Target, the molybdopterin synthase sulfur carrier subunit of a Planctomycetaceae bacterium: MPRVFIPAPARDLTGGLVELDVEAVSVRRLIESLETRFPGFRDRVLEEGDLKPGLRIAIDGHISAMGLLSRLEPESEVHFLTAVGGG

Starting design, a 91-residue minibinder: NNYNSPNAALLIKDGEITIAKSPDVKPEDASLSPGNRERLLDVVRRYLGSEDFKRILEAAVGEIYRRKFPNAEVDVDVDGDEVIVWIKLKQ

Backbone model:
């Protein structure tokens, strides 16, 4: 099961949890699963259906250029990162 | 490891195809012609929900991308009416 590290802007929605396991085969589905469990999560990381400007996805320590369509494996670790110089 | 990861993807939903790719993939190598777009949308429209859907869509996507990348690998994931196709373009 992928492990997601909750971005700081969304930690109020998860009751302060900083990480949890979520079944998802893509980042897109990961975000939808989190929205179902924690209403409002989508709006903290998406803008008009895309990742907010300056927000990037790292999978297993590597920035993914495929964003929401990035594939997840059962051992994947997913981070939401703010781009350097702004965010 | 990273060389086995998909480097292109298609999201097929609501009659639309969204394409994503890694930076090392040329835009023309991941793109779909209008005819190929319509062909993939037709496959989804006709076969979504059938037992053979994944195999049929894999074959159609493979036929498109293996012309230039004979060893391309294709995987399909389906969740209701949302379809994601992961593609590994390789020599």
């Amino acid at each position: 099961m992928p492990r997601v590290f909750i971005p700081a802007p969304a930690r109020d929605l998860t009751g302060g949890l900083v990480e949890l396991d979520v079944e998802a085969v893509s980042v897109r589905r990961l975000i939808e699963s989190l929205e179902t469990r924690f209403p409002g999560f989508r709006d903290r990381v998406l803008e008009e259906g895309d990742l907010k400007p300056g927000l990037r996805i790292a999978i297993d320590g590597h920035i993914s250029a495929m964003g929401l369509l990035s594939r997840l494996e059962p051992e994947s670790e997913v981070h939401f990162l703010t781009a350097v110089g702004g965010g | 490891n990273n060389y086995n990861s998909p480097n292109a993807a298609l999201l097929i939903k609501d009659g639309e195809i969204t394409i994503a790719k890694s930076p090392d993939v040329k835009p023309e190598d991941a793109s779909l012609s209008p005819g190929n777009r319509e062909r993939l949308l037709d496959v989804v429209r006709r076969y979504l929900g059938s037992e053979d859907f994944k195999r049929i869509l894999e074959a159609a996507v493979g036929e498109i991308y293996r012309r230039k990348f004979p060893n391309a690998e294709v995987d399909v994931d389906v969740d209701g009416d949302e379809v994601i196709v992961w593609i590994k373009l390789k020599q």

The binder's strands lay against a site combining charge with nonpolar surface. The target presented Arg28 and Arg29 on a helix, and Val25, Ala65, Leu69 and Arg71 on loops. Below, residues numbered 25 to 73 are the target's and all others the binder's. All structures and binding effects were computed, not measured.

## Candidate 1: N2L+A8K+L11K

The binder's Asn2 and Ala8 grazed His62 and Met66, respectively, while Leu11 packed against Arg28 and Leu69. The predictions suggested that N2L+A8K+L11K may render the binder less potent than the starting design. Lys11 kept the Leu69 contact but brought a positive charge near Arg28, a plausible source of repulsion. Asp79 also lost its salt bridge to Arg29.

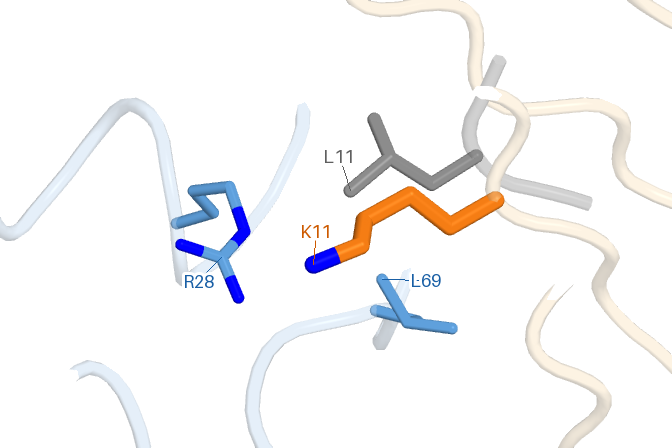
L11K beside Arg28 and Leu69, with the old side chain gray, the new one orange and target residues blue. These views use one predicted model apiece and draw its polar contacts as dashes; the text counts only contacts that most of the models share.

## Candidate 2: S22Q+E82D

Ser22, in a binder loop, brushed Ala65 and Met66; Glu82, on strand 4, formed a salt bridge with Arg28. After S22Q+E82D, the binder was predicted to bind far more tightly, and this became the best design so far.

The longer Gln22 hydrogen-bonded to Ser64 and the Ala65 backbone and packed against Met66. Asp82 retained its bridge, and Asp79 now also paired with Arg28. Both mutations may have contributed, one anchoring the loop and the other rearranging the acids around the arginine.

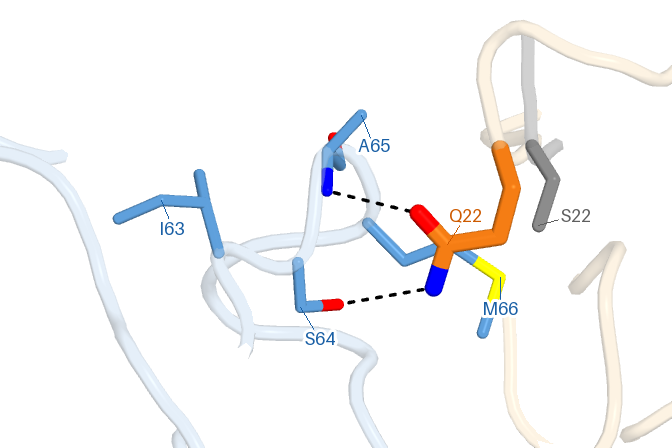
S22Q with the target's Ser64, Ala65 and Met66.

## Candidate 3: N4Y+P6E+D79E

Asn4 skimmed Arg71 and Pro6 packed against it, while Asp79 bridged to Arg28 and rested on Arg29. When modeled, N4Y+P6E+D79E appeared to impair binding. Glu79 kept the same partners and Tyr4 made only glancing contacts. Glu6 gained a bridge to Arg71 but approached the target's Glu73, which may have offset the attraction.

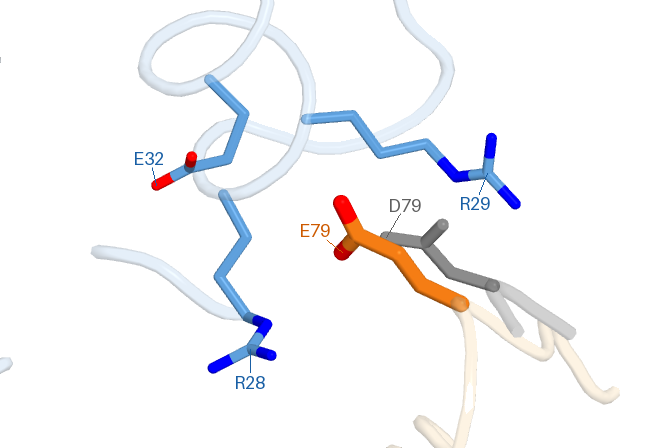
D79E with the target's Arg28, Arg29 and Glu32.

## Candidate 4: Y3H+A20K+V78Q

Tyr3 had no stable partner, Ala20 on strand 2 touched Met66, and Val78 hydrogen-bonded to Arg29 through its backbone. Of the best design so far and the Y3H+A20K+V78Q variant, the better predicted binder was the variant, so these mutations were carried forward.

Only position 20 gained a contact: lysine reached both Met66 and Leu69. Its hydrocarbon stem may have covered this nonpolar patch better than alanine could, although its effect was not isolated.

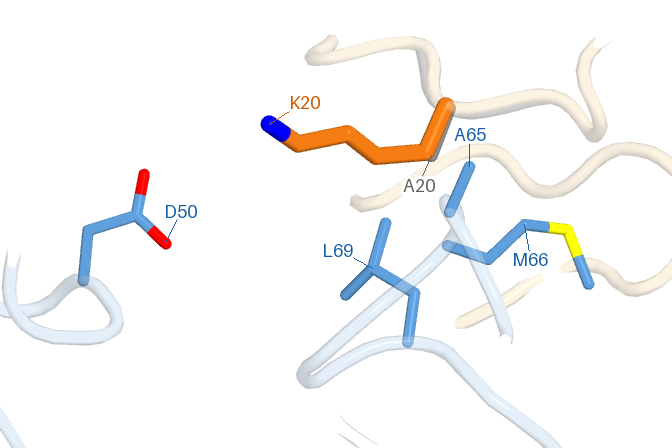
A20K with the target's Asp50, Met66 and Leu69.

## Candidate 5: K20M+D77E+D82M

Lys20 lay on Met66 and Leu69, while Asp77 and Asp82 paired with Arg29 and Arg28, respectively. By prediction, K20M+D77E+D82M may render the binder far less potent than the best design so far. Met20 preserved the packing, but Glu77 turned to Val25 and Met82 had no charge to offer Arg28. Losing both salt bridges probably outweighed a new one between Asp79 and Arg29.

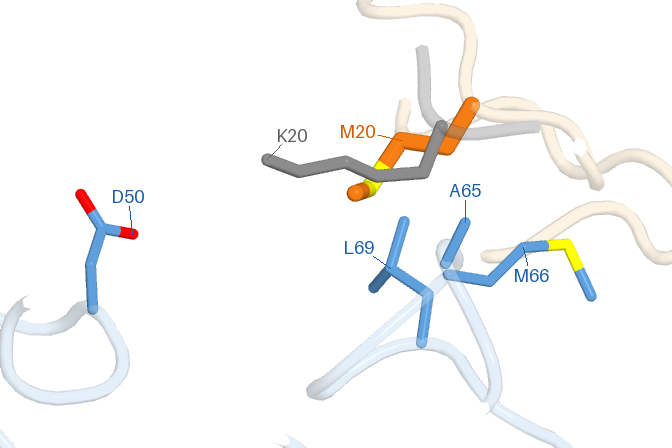
K20M with the target's Asp50, Met66 and Leu69.

## Candidate 6: A9V+D75E

Ala9, on strand 1, packed against Leu69, and Asp75, on strand 3, bridged to Arg71. After A9V+D75E, the binder was expected to bind about as before, and neither mutation was kept. Val9 additionally reached Met66 and Glu75 preserved the bridge, but Pro23 left Ala65. These conservative changes seemed to trade contacts without net benefit.

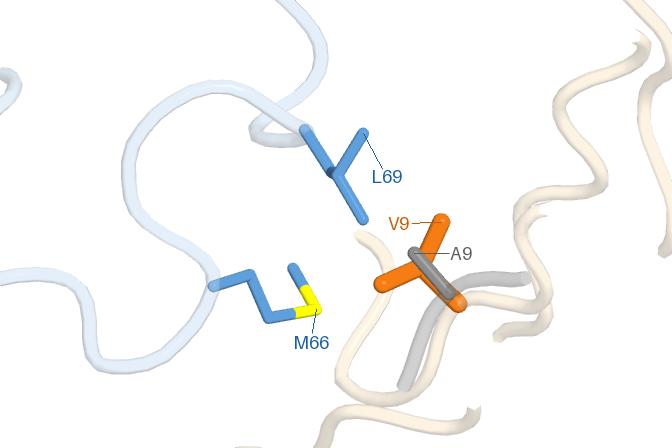
A9V with the target's Met66 and Leu69.

## Candidate 7: A9V+Q22K+D75L

Ala9 touched Leu69, Gln22 hydrogen-bonded to Ser64 and Ala65, and Asp75 paired with Arg71. In the model, A9V+Q22K+D75L appeared to impair binding severely. Lys22 lost both hydrogen bonds, and Leu75 could only pack against Arg71. Since Val9 had been tolerated in the previous candidate, these polar losses were the likelier cause.

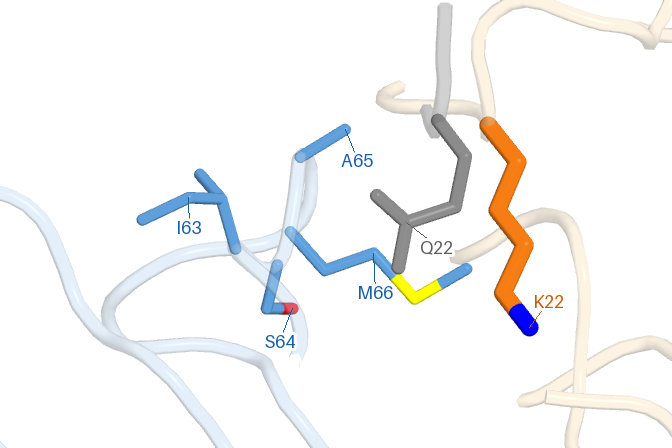
Q22K with the target's Ser64, Ala65 and Met66.

## Candidate 8: N7S+D79K

Asn7 lay at the edge of Met66, and Asp79 engaged Arg28 and Arg29. Between the N7S+D79K variant and the best design so far, the predictions strongly preferred the latter. Ser7 remained peripheral, whereas Lys79 gave up the Arg28 bridge and placed a like charge beside Arg29. Gln22 also lost its hydrogen bonds, suggesting that repulsion disturbed the wider interface.

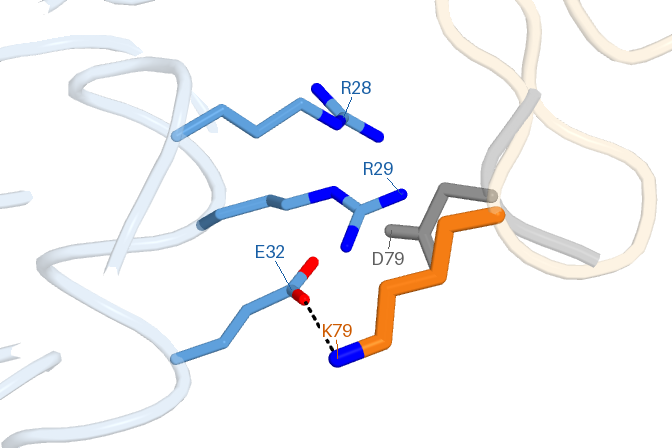
D79K with the target's Arg28, Arg29 and Glu32.

## Candidate 9: K20H+Q78N+D82A

Lys20 covered Met66 and Leu69, the Gln78 backbone bonded to Arg29, and Asp82 paired with Arg28. The calculations indicated that K20H+Q78N+D82A may render the binder much less potent. His20 lost Met66, Asn78 lost the backbone bond, and Ala82 hardly reached Arg28. The Asp77 bridge and Gln22 hydrogen bonds also vanished, so the damage was probably shared.

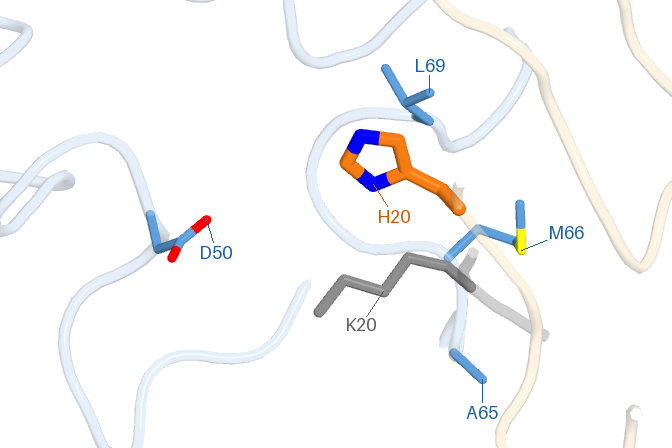
K20H with the target's Asp50, Met66 and Leu69.

## Candidate 10: K13N+K20F+D77E

Lys13 sat near the like-charged Arg28, Lys20 packed on Met66 and Leu69, and Asp77 bridged to Arg29. After K13N+K20F+D77E, predicted binding was far looser. Asn13 removed the repulsion and Phe20 kept both partners, but Glu77 again abandoned Arg29 for Val25. The extra methylene may have misplaced the carboxylate, though both D77E candidates also lacked Lys20.

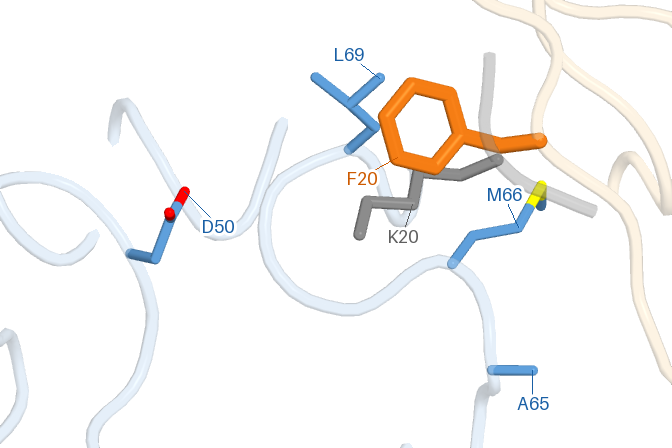
K20F with the target's Asp50, Met66 and Leu69.

## Candidate 11: P6L+A8M+D79E

Pro6 rested on Arg71, Ala8 grazed Met66, and Asp79 contacted Arg28 and Arg29. Modeling P6L+A8M+D79E pointed to impaired binding. Met8 and Glu79 kept their predecessors' contacts, but Leu6 found no lasting partner and Gln22 lost its bond to Ser64. Proline's rigid ring may have helped hold its loop against Arg71.

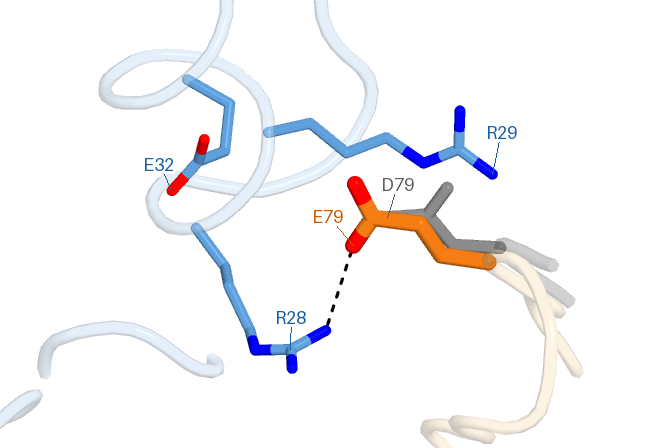
D79E with the target's Arg28, Arg29 and Glu32.

## Candidate 12: N7L+A9L+K13Q

Along strand 1, Asn7 brushed Met66, Ala9 packed on Leu69, and Lys13 lay near Arg28. Compared with the N7L+A9L+K13Q variant, the best design so far was much the better predicted binder. The variant could not be placed reliably on the target, leaving no contacts to interpret. Leucine may have been too large at position 9, where valine had fitted.

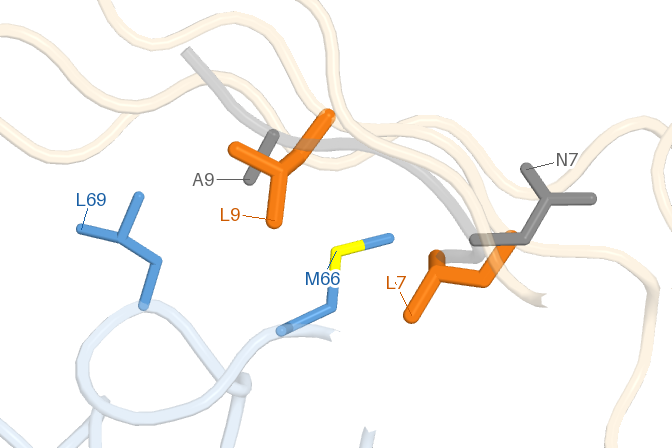
A9L and N7L with the target's Met66 and Leu69.

## Candidate 13: L11F+W86R

Leu11 packed on Leu69, while Trp86, on strand 4, spanned Val25, Ser26 and Arg71 and hydrogen-bonded to the Leu69 backbone. According to the model, L11F+W86R may render the binder far less potent. No trustworthy binding arrangement emerged. Replacing a broad indole with a positive charge near Arg71 was a plausible cause, but crowding by Phe11 could not be excluded.

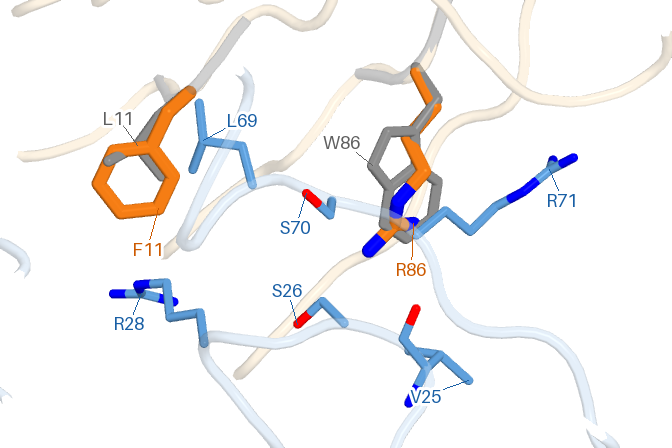
W86R and L11F, overlaid on the earlier design's pose, with the target's Val25, Arg28, Leu69 and Arg71.

## Candidate 14: N4Q+Q78R

Asn4 skimmed Arg71, and Gln78 bonded to Arg29 through its backbone. After N4Q+Q78R, the binder was predicted to bind much as before, and the best design so far stood. Both contacts persisted. The positive charge at position 78 was probably tolerated because that side chain stayed clear of the target.

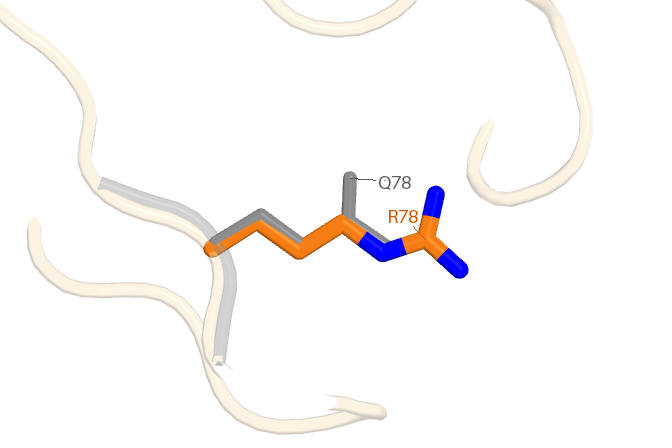
Q78R, with no target residue near enough to be drawn.

## Candidate 15: L11E+K13R

Leu11 touched Leu69, and Lys13 neighbored Arg28. When modeled, L11E+K13R appeared to weaken binding. Glu11 formed a salt bridge with Arg28, but Asp82 lost its own, and Arg13 pressed a like charge against the same residue. The new acid seemingly competed for an arginine that was already paired.

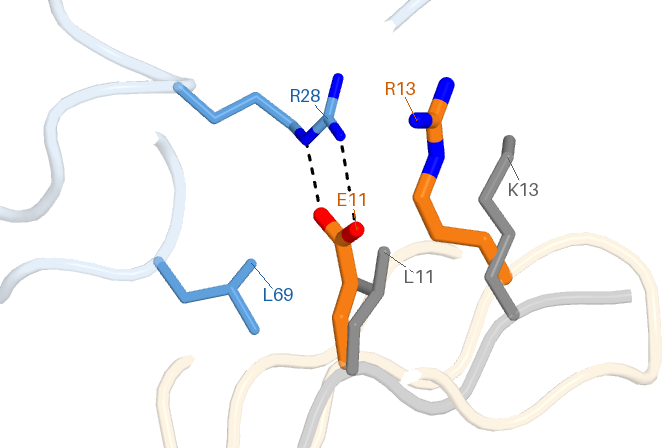
L11E and K13R with the target's Arg28 and Leu69.

## Candidate 16: N4E+D82E

Asn4 made slight contact with Arg71, and Asp82 both packed against and paired with Arg28. Of the N4E+D82E variant and the best design so far, the latter was the better predicted binder. Glu4 stayed peripheral, while Glu82 kept the bridge but lost the packing, hinting that the shorter acid fitted more closely.

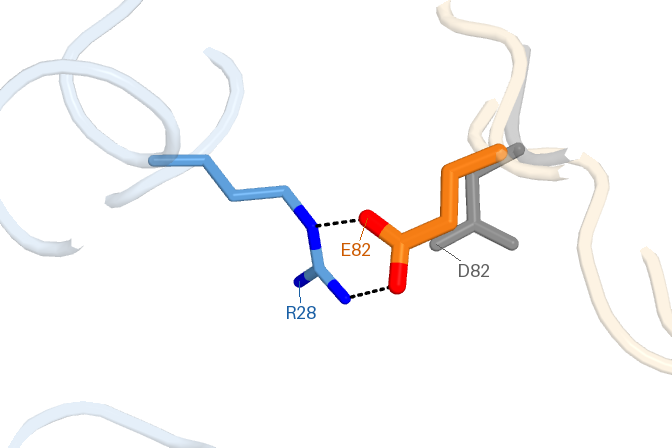
D82E with the target's Arg28.

## Candidate 17: P6K+D82E

Pro6 lay against Arg71, and Asp82 against Arg28. The predictions implied that P6K+D82E may render the binder far less potent. Glu82 retained both packing and bridge this time, but Lys6 disengaged and Gln22 lost its bond to Ser64. The larger decline than with N4E+D82E suggested a cost to exchanging proline for a flexible, positive residue.

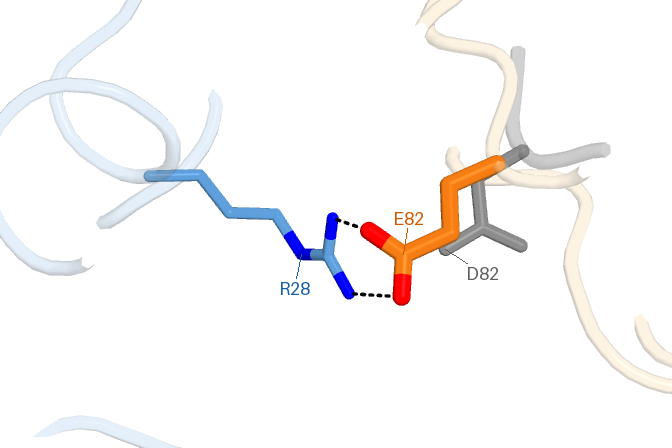
D82E with the target's Arg28.

## Candidate 18: K13R+D79E

Lys13 lay near Arg28, to which Asp79 bridged while resting on Arg29. After K13R+D79E, the binder was expected to bind more loosely. Arg13 maintained the like-charge approach, and Glu79 lost the bridge. Every D79E candidate had fared worse, even with that bridge intact, suggesting a preference for aspartate that the contacts did not fully explain.

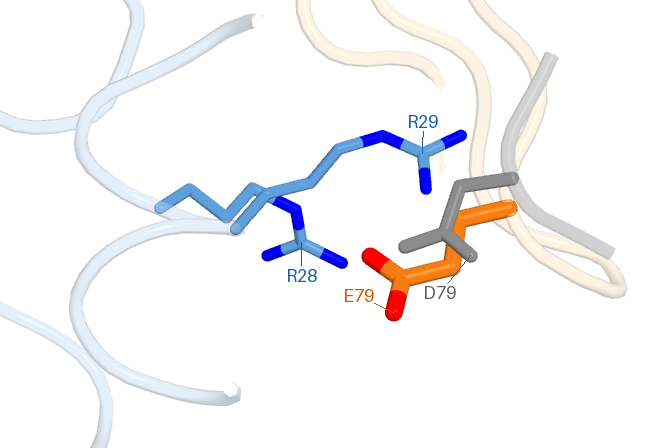
D79E with the target's Arg28 and Arg29.

## The resulting design

Candidate 4, carrying Y3H+A20K+S22Q+V78Q+E82D, was the best overall and was predicted to bind far better than the start.

Final sequence: NNHNSPNAALLIKDGEITIKKQPDVKPEDASLSPGNRERLLDVVRRYLGSEDFKRILEAAVGEIYRRKFPNAEVDVDQDGDDVIVWIKLKQ

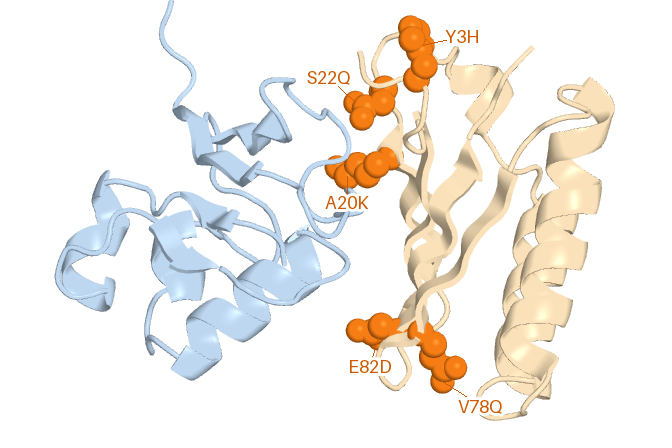
The final complex, with the target pale blue, the binder pale orange and side chains that differ from the start as orange spheres.

The predictions favored acids facing the target's arginines: binder Asp79 and Asp82 at Arg28, Asp77 at Arg29, and either acid at position 75 for Arg71. They favored Gln22 for hydrogen bonds to Ser64 and Ala65, Lys20 across Met66 and Leu69, and a small residue at position 9 beside Leu11 and Ile84 on Leu69. Trp86 and Pro6 completed the packing around Arg71, while position 78 contributed through its backbone.

Although no mutation was tested alone, the predictions argued against lengthening or neutralizing the aspartates at 77, 79 and 82, placing a positive charge at 79 or either charge at 11, adding much bulk at 9, and replacing Pro6, Gln22 or Trp86.